# Fitting a minibinder to a bacterial SRPBCC protein

A binder at this site has to cover aromatic and aliphatic side chains while accommodating the charged groups and exposed backbone around them. Burying a greasy surface can pay, but burying a polar group without a partner has a cost. The target is a bacterial SRPBCC domain-containing protein, and the binder is a helical chain of 92 residues.

Target sequence: MSTEITREIFIEASPETVYPYLTEQDKASQWFGTITEMEGRPGGRFRVGAHEDLMVTGEFVETVPNRKVVFTWGGIEGLAGGESTVEITLRATDGGTHLTLRHYDLPNEKAAENFGQGWVVHAFPLLKLVAEGGSTEERCFRRVPTPRNPSGNGQVA

Starting binder: QKSKDFKNFNAEDLVKFEKKLVKKNPSGKVLSRLMLLLELQGDEEKFDQLEKAEGGTEEERFKAIAKVLEEIREENKDNPAAFFFIALHIFR

Modelled complex:
Amino acid sequence: MSTEITREIFIEASPETVYPYLTEQDKASQWFGTITEMEGRPGGRFRVGAHEDLMVTGEFVETVPNRKVVFTWGGIEGLAGGESTVEITLRATDGGTHLTLRHYDLPNEKAAENFGQGWVVHAFPLLKLVAEGGSTEERCFRRVPTPRNPSGNGQVA
Amino acid sequence: QKSKDFKNFNAEDLVKFEKKLVKKNPSGKVLSRLMLLLELQGDEEKFDQLEKAEGGTEEERFKAIAKVLEEIREENKDNPAAFFFIALHIFR
């Protein structure tokens, strides 16, 4: 019934390193947004937003340590809070983790396309950065006009 | 106690909050975070616009941020989720 999307990214870190960035408040806050509440287990709630004035809620439906999280969330593109579902699976591979995201129960194909672009272009590069040991709070000191190498291959759209 | 929740947000709702959110955050942090996103995306033109303002006054940085955010909104006017994800990061 609902439209869904699937997107993938490779992260050069183990599933044991990546998983806490999906389930622990302090780590999730480094890439996803301001987290004021997060209980990363089935039935646990979370609150994420751009700032304390713009917050949405979600609920964890299923967790399998270092392998899978399923949570609901919404609040944009005609969604009420908790109306869509995100499933993230982590598979160990040589050199890191293959992360697959499914986002479903979306209201239409346009919303699915829009959220898919949002995950791939904006969210995944930040998750990859912090899971690989980088910082989303570092100042950019690059002054050399060199061609930028991959900044997330999914940013074209 | 309870944080504000927003139901059924659309692009127009996010535009209304943008100016408030910019003013609630230090311009240097918003600028650095937006520059990071643009670097990761390979958007050299928007990155360069912000870089020129990096050493400026608070007002000059906010003006540059607002201009770039307007360009992003126009490029994504049919895609409010994209702007929402950007806001989640830069207004942390």
């Amino acid at each position: 019934m609902s439209t869904e999307i699937t997107r993938e990214i490779f992260i050069e870190a183990s599933p044991e390193t990546v998983y806490p960035y999906l389930t622990e408040q302090d780590k999730a806050s480094q890439w996803f947004g301001t987290i004021t509440e997060m209980e990363g287990r089935p039935g646990g709630r979370f609150r994420v937003g751009a700032h304390e004035d713009l917050m949405v809620t979600g609920e964890f439906v299923e967790t399998v340590p270092n392998r899978k999280v399923v949570f609901t969330w919404g609040g944009i593109e005609g969604l009420a809070g908790g109306e869509s579902t995100v499933e993230i699976t982590l598979r160990a591979t040589d050199g890191g983790t293959h992360l697959t995201l499914r986002h479903y129960d979306l209201p239409n194909e346009k919303a699915a396309e829009n959220f898919g672009q949002g995950w791939v272009v904006h969210a995944f590069p930040l998750l990859k950065l912090v899971a690989e040991g980088g910082s989303t709070e570092e100042r950019c000191f690059r002054r050399v006009p060199t061609p930028r190498n991959p900044s997330g291959n999914g940013q074209v759209a | 106690q309870k944080s504000k929740d927003f139901k059924n947000f659309n692009a127009e709702d996010l535009v209304k909050f943008e100016k408030k959110l910019v003013k609630k955050n230090p311009s240097g942090k918003v600028l650095s975070r937006l520059m990071l996103l643009l670097e990761l995306q390979g958007d050299e033109e928007k990155f360069d616009q912000l870089e020129k303002a990096e050493g400026g006054t608070e007002e000059e940085r906010f003006k540059a941020i607002a201009k770039v955010l307007e360009e992003i909104r126009e490029e994504n006017k049919d895609n409010p989720a994209a702007f929402f994800f950007i806001a989640l990061h830069i207004f942390r």

Every structure here is computed, and every binding outcome is inferred from those models without measurement. Each mutant is compared with the parent sequence, the best design up to that point. All swaps are in the binder.

## The target's C-terminal stretch and neighbouring helices

What does E54Y, in binder helix 4, do?

Prediction: Binding is essentially unchanged, and the parent sequence stays. Glu54 only grazes the target's Cys140, and tyrosine does little more, brushing Cys140 and Phe141 as the binder shifts. The ring finds no firm seat in this model.

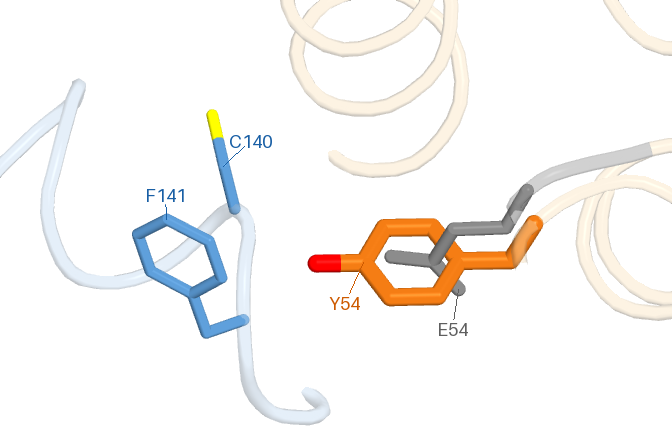
E54Y beside the target's Cys140 and Phe141, with the old side chain gray, the new one orange and target residues blue. Throughout, dashed lines are the polar contacts of just the one model drawn; the description keeps to bonds found in a majority of the models.

What happens with L36D, in helix 3?

Prediction: The mutant falls far behind and is dropped. Leu36 rests against the target's Leu129 and Thr136. Aspartate loses both and meets Phe141 instead, with the binder displaced. A short, charged side chain probably cannot shed its water cheaply on this largely nonpolar patch.

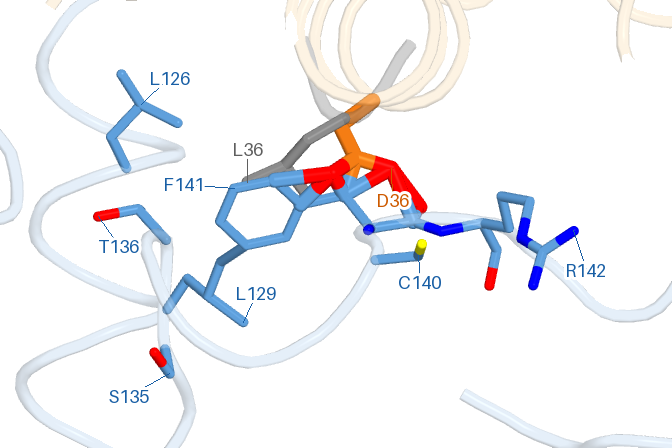
L36D with the target's Leu126, Leu129, Thr136 and Phe141.

How does N76Y, in helix 5, fare?

Prediction: The swap is predicted to strengthen binding and joins the parent sequence. Asn76 has no lasting contact, whereas tyrosine reaches the target's Gln117, plausibly adding buried surface at the edge of the site. Elsewhere, binder Glu54 gains a salt bridge to target Arg139, and binder Asn8 and Pro80 meet target Gly78 and Ile76, respectively.

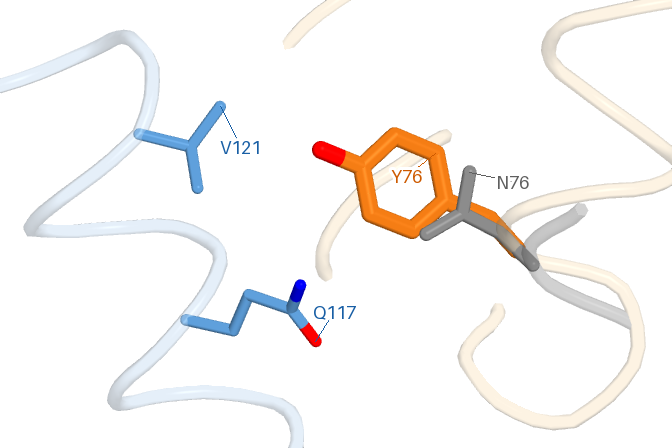
N76Y with the target's Gln117 and Val121.

## The aromatic patch and the Phe141 edge

What follows from combining N25S, F47Y, F84K and F85Y?

Prediction: Together they are predicted to impair binding severely, so none is kept. In helix 6, Phe84 covers the target's Leu54, Val56, Trp73 and Ile76, of which lysine retains only Leu54. Tyr85 leaves target Trp73, Phe115 and Trp119 and hydrogen-bonds to the Trp31 backbone. Tyr47 trades target Phe141 for Arg139, Ser25 makes no stable contact, and the binder moves. Added polarity in the hydrophobic centre is a likely cause, though no swap is tested alone.

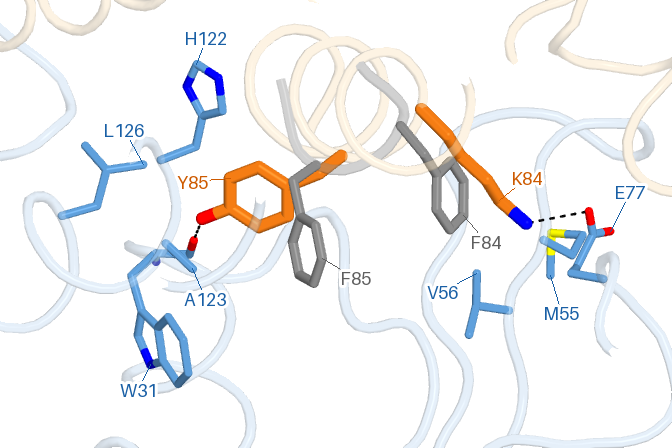
F85Y and F84K with the target's Trp31, Val56, His122, Ala123 and Leu126.

What about E54Y together with G55D, A82S and A87L?

Prediction: This mutant comes out ahead, and all four swaps enter the parent sequence. Tyr54 gives up the salt bridge to target Arg139 but lies against Phe141 and Arg142 and hydrogen-bonds to the Phe141 backbone. Next to it, Asp55 pairs with target Arg142, where glycine had no steady partner. In helix 6, two alanines that hardly reached the target give way to Ser82, which hydrogen-bonds to the target's Gly118 backbone, and Leu87, which touches its Leu54. The credit belongs to the group, and E54Y alone was neutral in the starting binder.

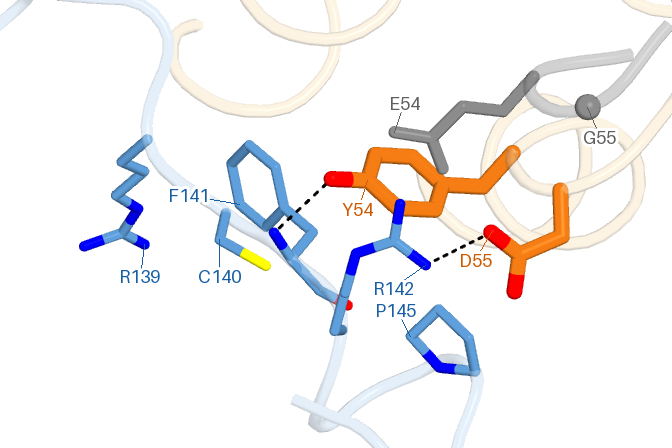
E54Y and G55D with the target's Arg139, Phe141 and Arg142.

What does removing the tyrosine hydroxyl with Y54F do?

Prediction: The two designs finish about level, and Tyr54 stays. Phenylalanine still lies against the target's Phe141 but loses the backbone hydrogen bond and the Arg142 contact. Those interactions apparently add little, perhaps because water can satisfy the same polar groups.

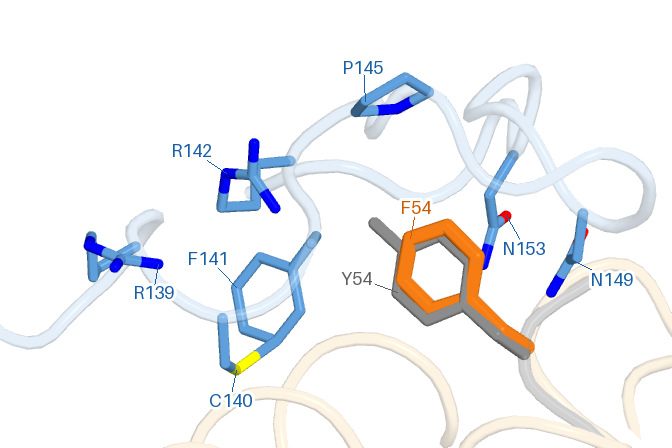
Y54F with the target's Arg139 through Arg142 and Pro145.

How do M35I, Y54I, Y76F and I86Y work together?

Prediction: The set is predicted to weaken binding and is set aside. Met35 and Tyr54 both touch the target's Phe141, and neither isoleucine holds a contact. Phe76 stays against target His122 but lacks the hydrogen bond that Tyr76 makes there in the current parent sequence. Tyr86 touches that histidine, as isoleucine does. Uncovering Phe141 may explain the setback, but the swaps cannot be separated.

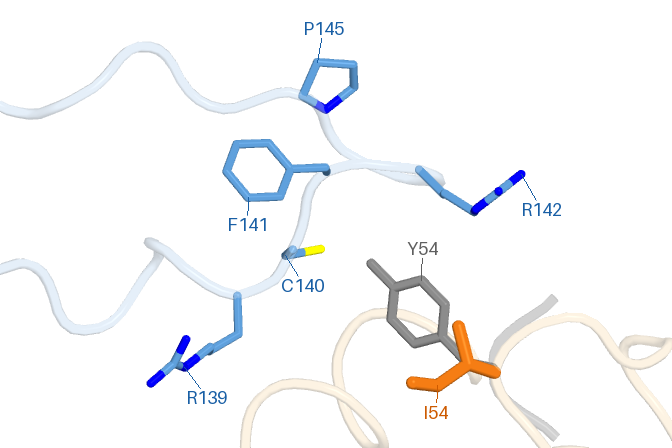
Y54I with the target's Arg139 through Arg142 and Pro145.

## The binder's ends and helix 6

What is the effect of D5T, in helix 1?

Prediction: Modelled binding hardly changes, and Asp5 is retained. Aspartate forms a salt bridge with the target's Arg47 and a backbone-to-backbone hydrogen bond with Thr57, while threonine merely skims Thr57. These peripheral bonds seem dispensable, although new contacts from binder helix 4 to target Arg139 and Arg143 may compensate.

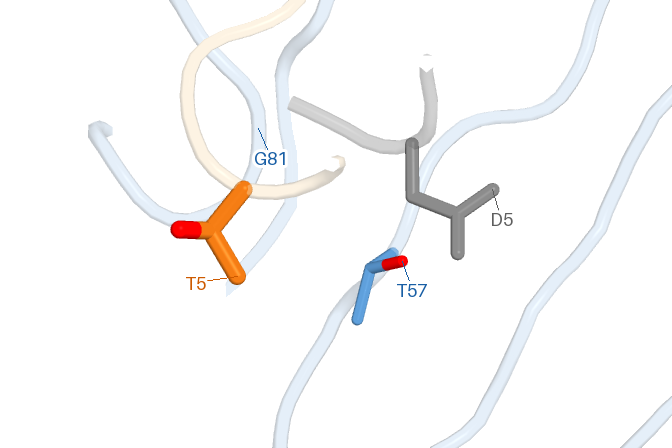
D5T near the target's Thr57 and Gly81, with the old binder laid onto the new pose.

What comes of F9W, S32A, R33V and R92V?

Prediction: The mutant comes out far behind, with no reliable placement on the target, and is discarded. In the parent sequence, loop residue Phe9 sits against target Leu54 and Val56, while Ser32 and Arg33 make only glancing contacts. The terminal Arg92 hydrogen-bonds to the target's Thr136 and Ser29 backbone and pairs with Glu137. A valine side chain can do none of this, and tryptophan may crowd position 9, but without a trustworthy structure both explanations are tentative.

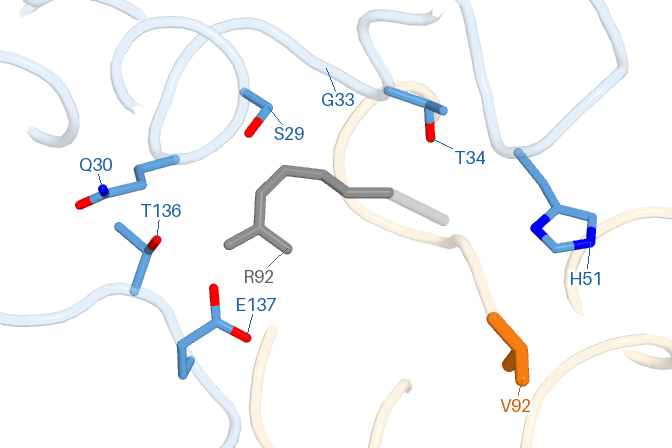
R92V with the target's Ser29, Gln30, Gly33, Thr136 and Glu137, the mutant laid onto the earlier design's pose.

And F9W combined with Q41W, S82N and F84A?

Prediction: These swaps are predicted to weaken binding greatly, and the parent sequence stands. Trp9 leaves the target's Leu54 and Val56, and Ala84 keeps only Ile76 of the patch that phenylalanine covers. Trp41 stays beside target Val121 and His122, exchanging a hydrogen bond to the histidine for one to the valine backbone. Asn82 adds hydrogen bonds to target Gln117 and the Asn114 backbone. The binder shifts, and the new polar bonds seem unable to replace the lost hydrophobic packing.

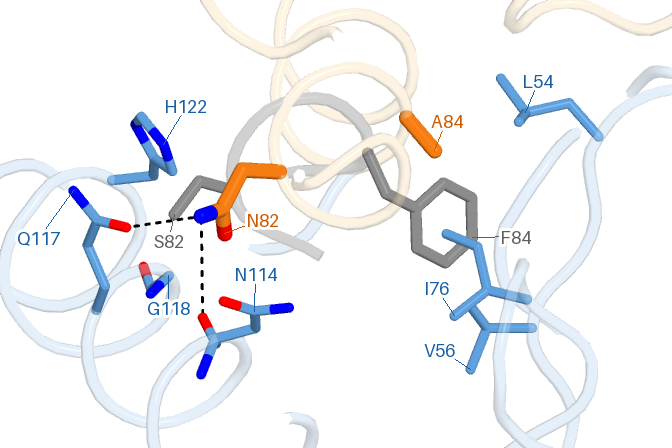
S82N and F84A with the target's Leu54, Val56, Ile76, Asn114, Gln117 and Gly118.

What do D5L, L14W, A81W and H89L produce?

Prediction: A large loss of binding is predicted, and none is carried forward. Leu5 abandons the target's Arg47 and Thr57 for Leu54. Trp14, in helix 2, loses leucine's hold on target Leu54 and Ile76. Alanine at 81 fits against target Glu77, Asn114 and Phe115, whereas tryptophan meets Trp73 and Phe115 and loses the backbone hydrogen bond to Glu77. Leu89 keeps target Leu126 and adds Phe32 and His122. The binder moves, possibly because the tryptophans are too bulky for their places.

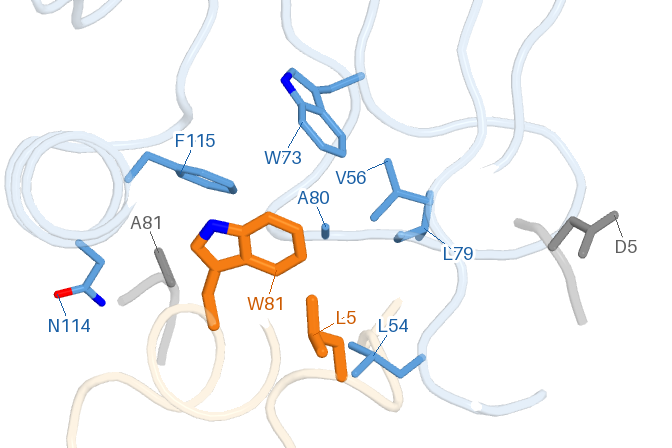
A81W and D5L with the target's Leu54, Val56, Trp73, Asn114 and Phe115.

## The face from Trp73 to His122

What changes with D78N, in the loop before helix 6?

Prediction: The mutant and the parent sequence are about even, so Asp78 remains. Both residues hydrogen-bond through their backbone to the target's Asn114. That bond does not require a charged side chain, which probably explains the tolerance.

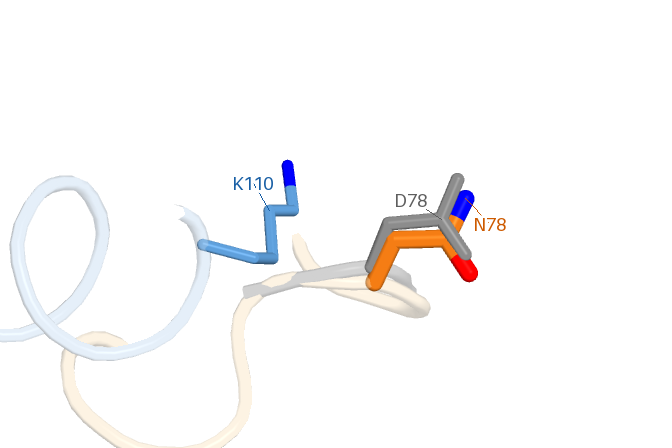
D78N with the target's Lys110.

How does the combination of K7R, F17L, K29R and S82N fare?

Prediction: It is predicted to impair binding sharply and is not adopted. Arg7, like lysine, only brushes the target, and Leu17 keeps phenylalanine's contacts with target Asp53 and Leu54. Arg29 loses lysine's contact with target Glu138. Asn82 keeps the bond to the target's Gly118 backbone and adds others to Gln117 and His122. Binder Phe6, Phe9 and Leu14 each lose some packing. Asparagine may crowd a tight spot, but the contacts do not clearly explain so large a drop.

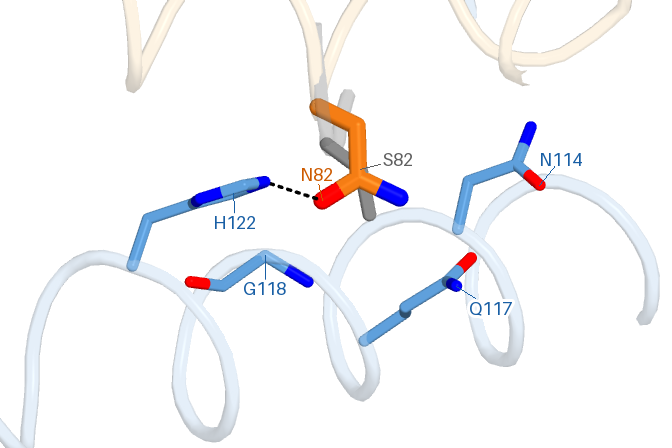
S82N with the target's Asn114, Gln117, Gly118 and His122.

What does L88I, in helix 6, do?

Prediction: Binding is expected to stay much the same, and Leu88 is kept. Leucine touches the target's Gly49 and Trp73, and isoleucine touches Gly49, Phe32 and Gly33. The space appears to accept either shape of hydrophobic side chain.

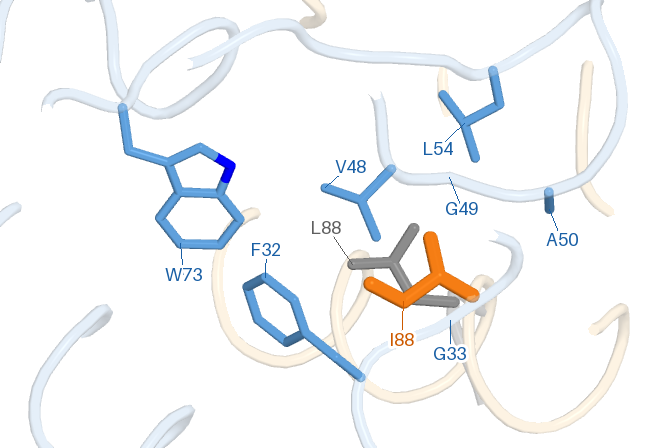
L88I with the target's Phe32, Gly33, Gly49 and Trp73.

What happens with F85N, in the same helix?

Prediction: This mutant ends up far behind, and Phe85 stays. The ring nestles among the target's Trp73, Phe115, Gly118, Trp119, His122 and Ala123. Asparagine scarcely reaches Trp73, and the binder shifts, losing contacts near its N-terminus too. Since this swap is made alone, it is strong evidence in the models that the pocket needs a large nonpolar occupant.

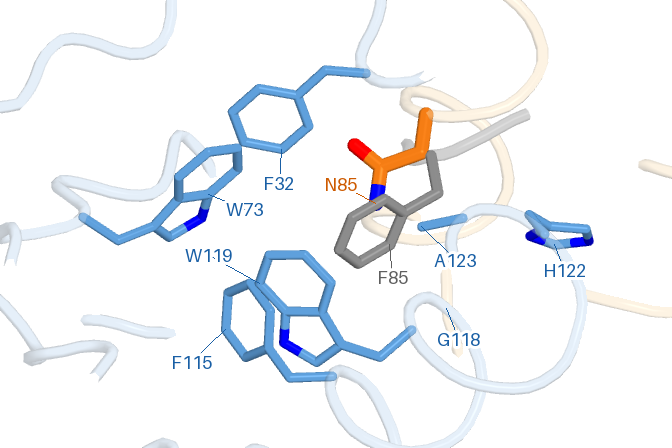
F85N with the target's Trp73, Phe115, Gly118, Trp119, His122 and Ala123.

What results from F17V, S32T, L40F and A81Q?

Prediction: The group is predicted to impair binding and is left out. Val17 keeps the target's Leu54 but loses Asp53. Thr32 settles against target Phe141, which serine only grazes, and Phe40 adds Leu129 to leucine's contact with Pro125. Gln81 hydrogen-bonds to target Asn114 but loses Glu77. The binder moves, as it did in the mutant containing Trp81, suggesting limited room there, though neither mutant isolates that position.

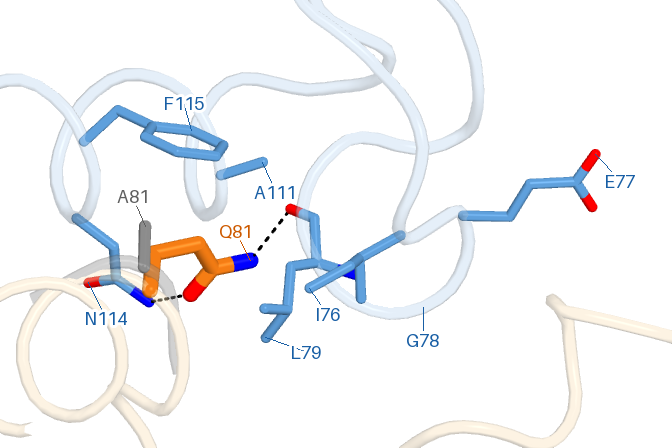
A81Q with the target's Glu77, Asn114 and Phe115.

## What the target asks of a binder

The best design carries E54Y, G55D, N76Y, A82S and A87L. It comes out far ahead of the starting binder in the prediction, with a confidently modelled interface.

Final binder: QKSKDFKNFNAEDLVKFEKKLVKKNPSGKVLSRLMLLLELQGDEEKFDQLEKAYDGTEEERFKAIAKVLEEIREEYKDNPASFFFILLHIFR

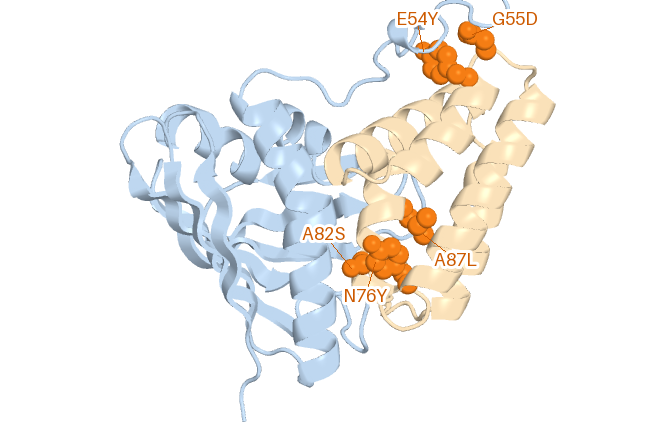
The final complex, with the target pale blue, the binder pale orange and side chains that differ from the start as orange spheres.

The predictions favor a hydrophobic centre built on binder helix 6. Phe85 fills the target's aromatic pocket, Phe84 covers the patch beside it, and position 88 accepts leucine or isoleucine. From helix 3, Leu36 supplies nonpolar contact with target Leu129. Binder Phe9, Leu14 and Leu87 gather around target Leu54, although the evidence for them comes only from combined swaps.

At the edges, the models favor tyrosine at binder position 76. They also support, less directly, tyrosine or phenylalanine at 54 against target Phe141, Asp55 opposite target Arg142, and Arg92 opposite target Glu137. Small residues, Ala81 and Ser82, appear best where helix 6 runs close to the target. The charges at binder positions 5 and 78 seem optional.

The clearest things to avoid are a charge at binder position 36 and a small polar residue at 85. Combined swaps also caution against shrinking or charging position 84, enlarging 81 or 82, and placing tryptophan at 9 or 14. In these predictions, extra hydrogen bonds do not make up for disturbed hydrophobic packing.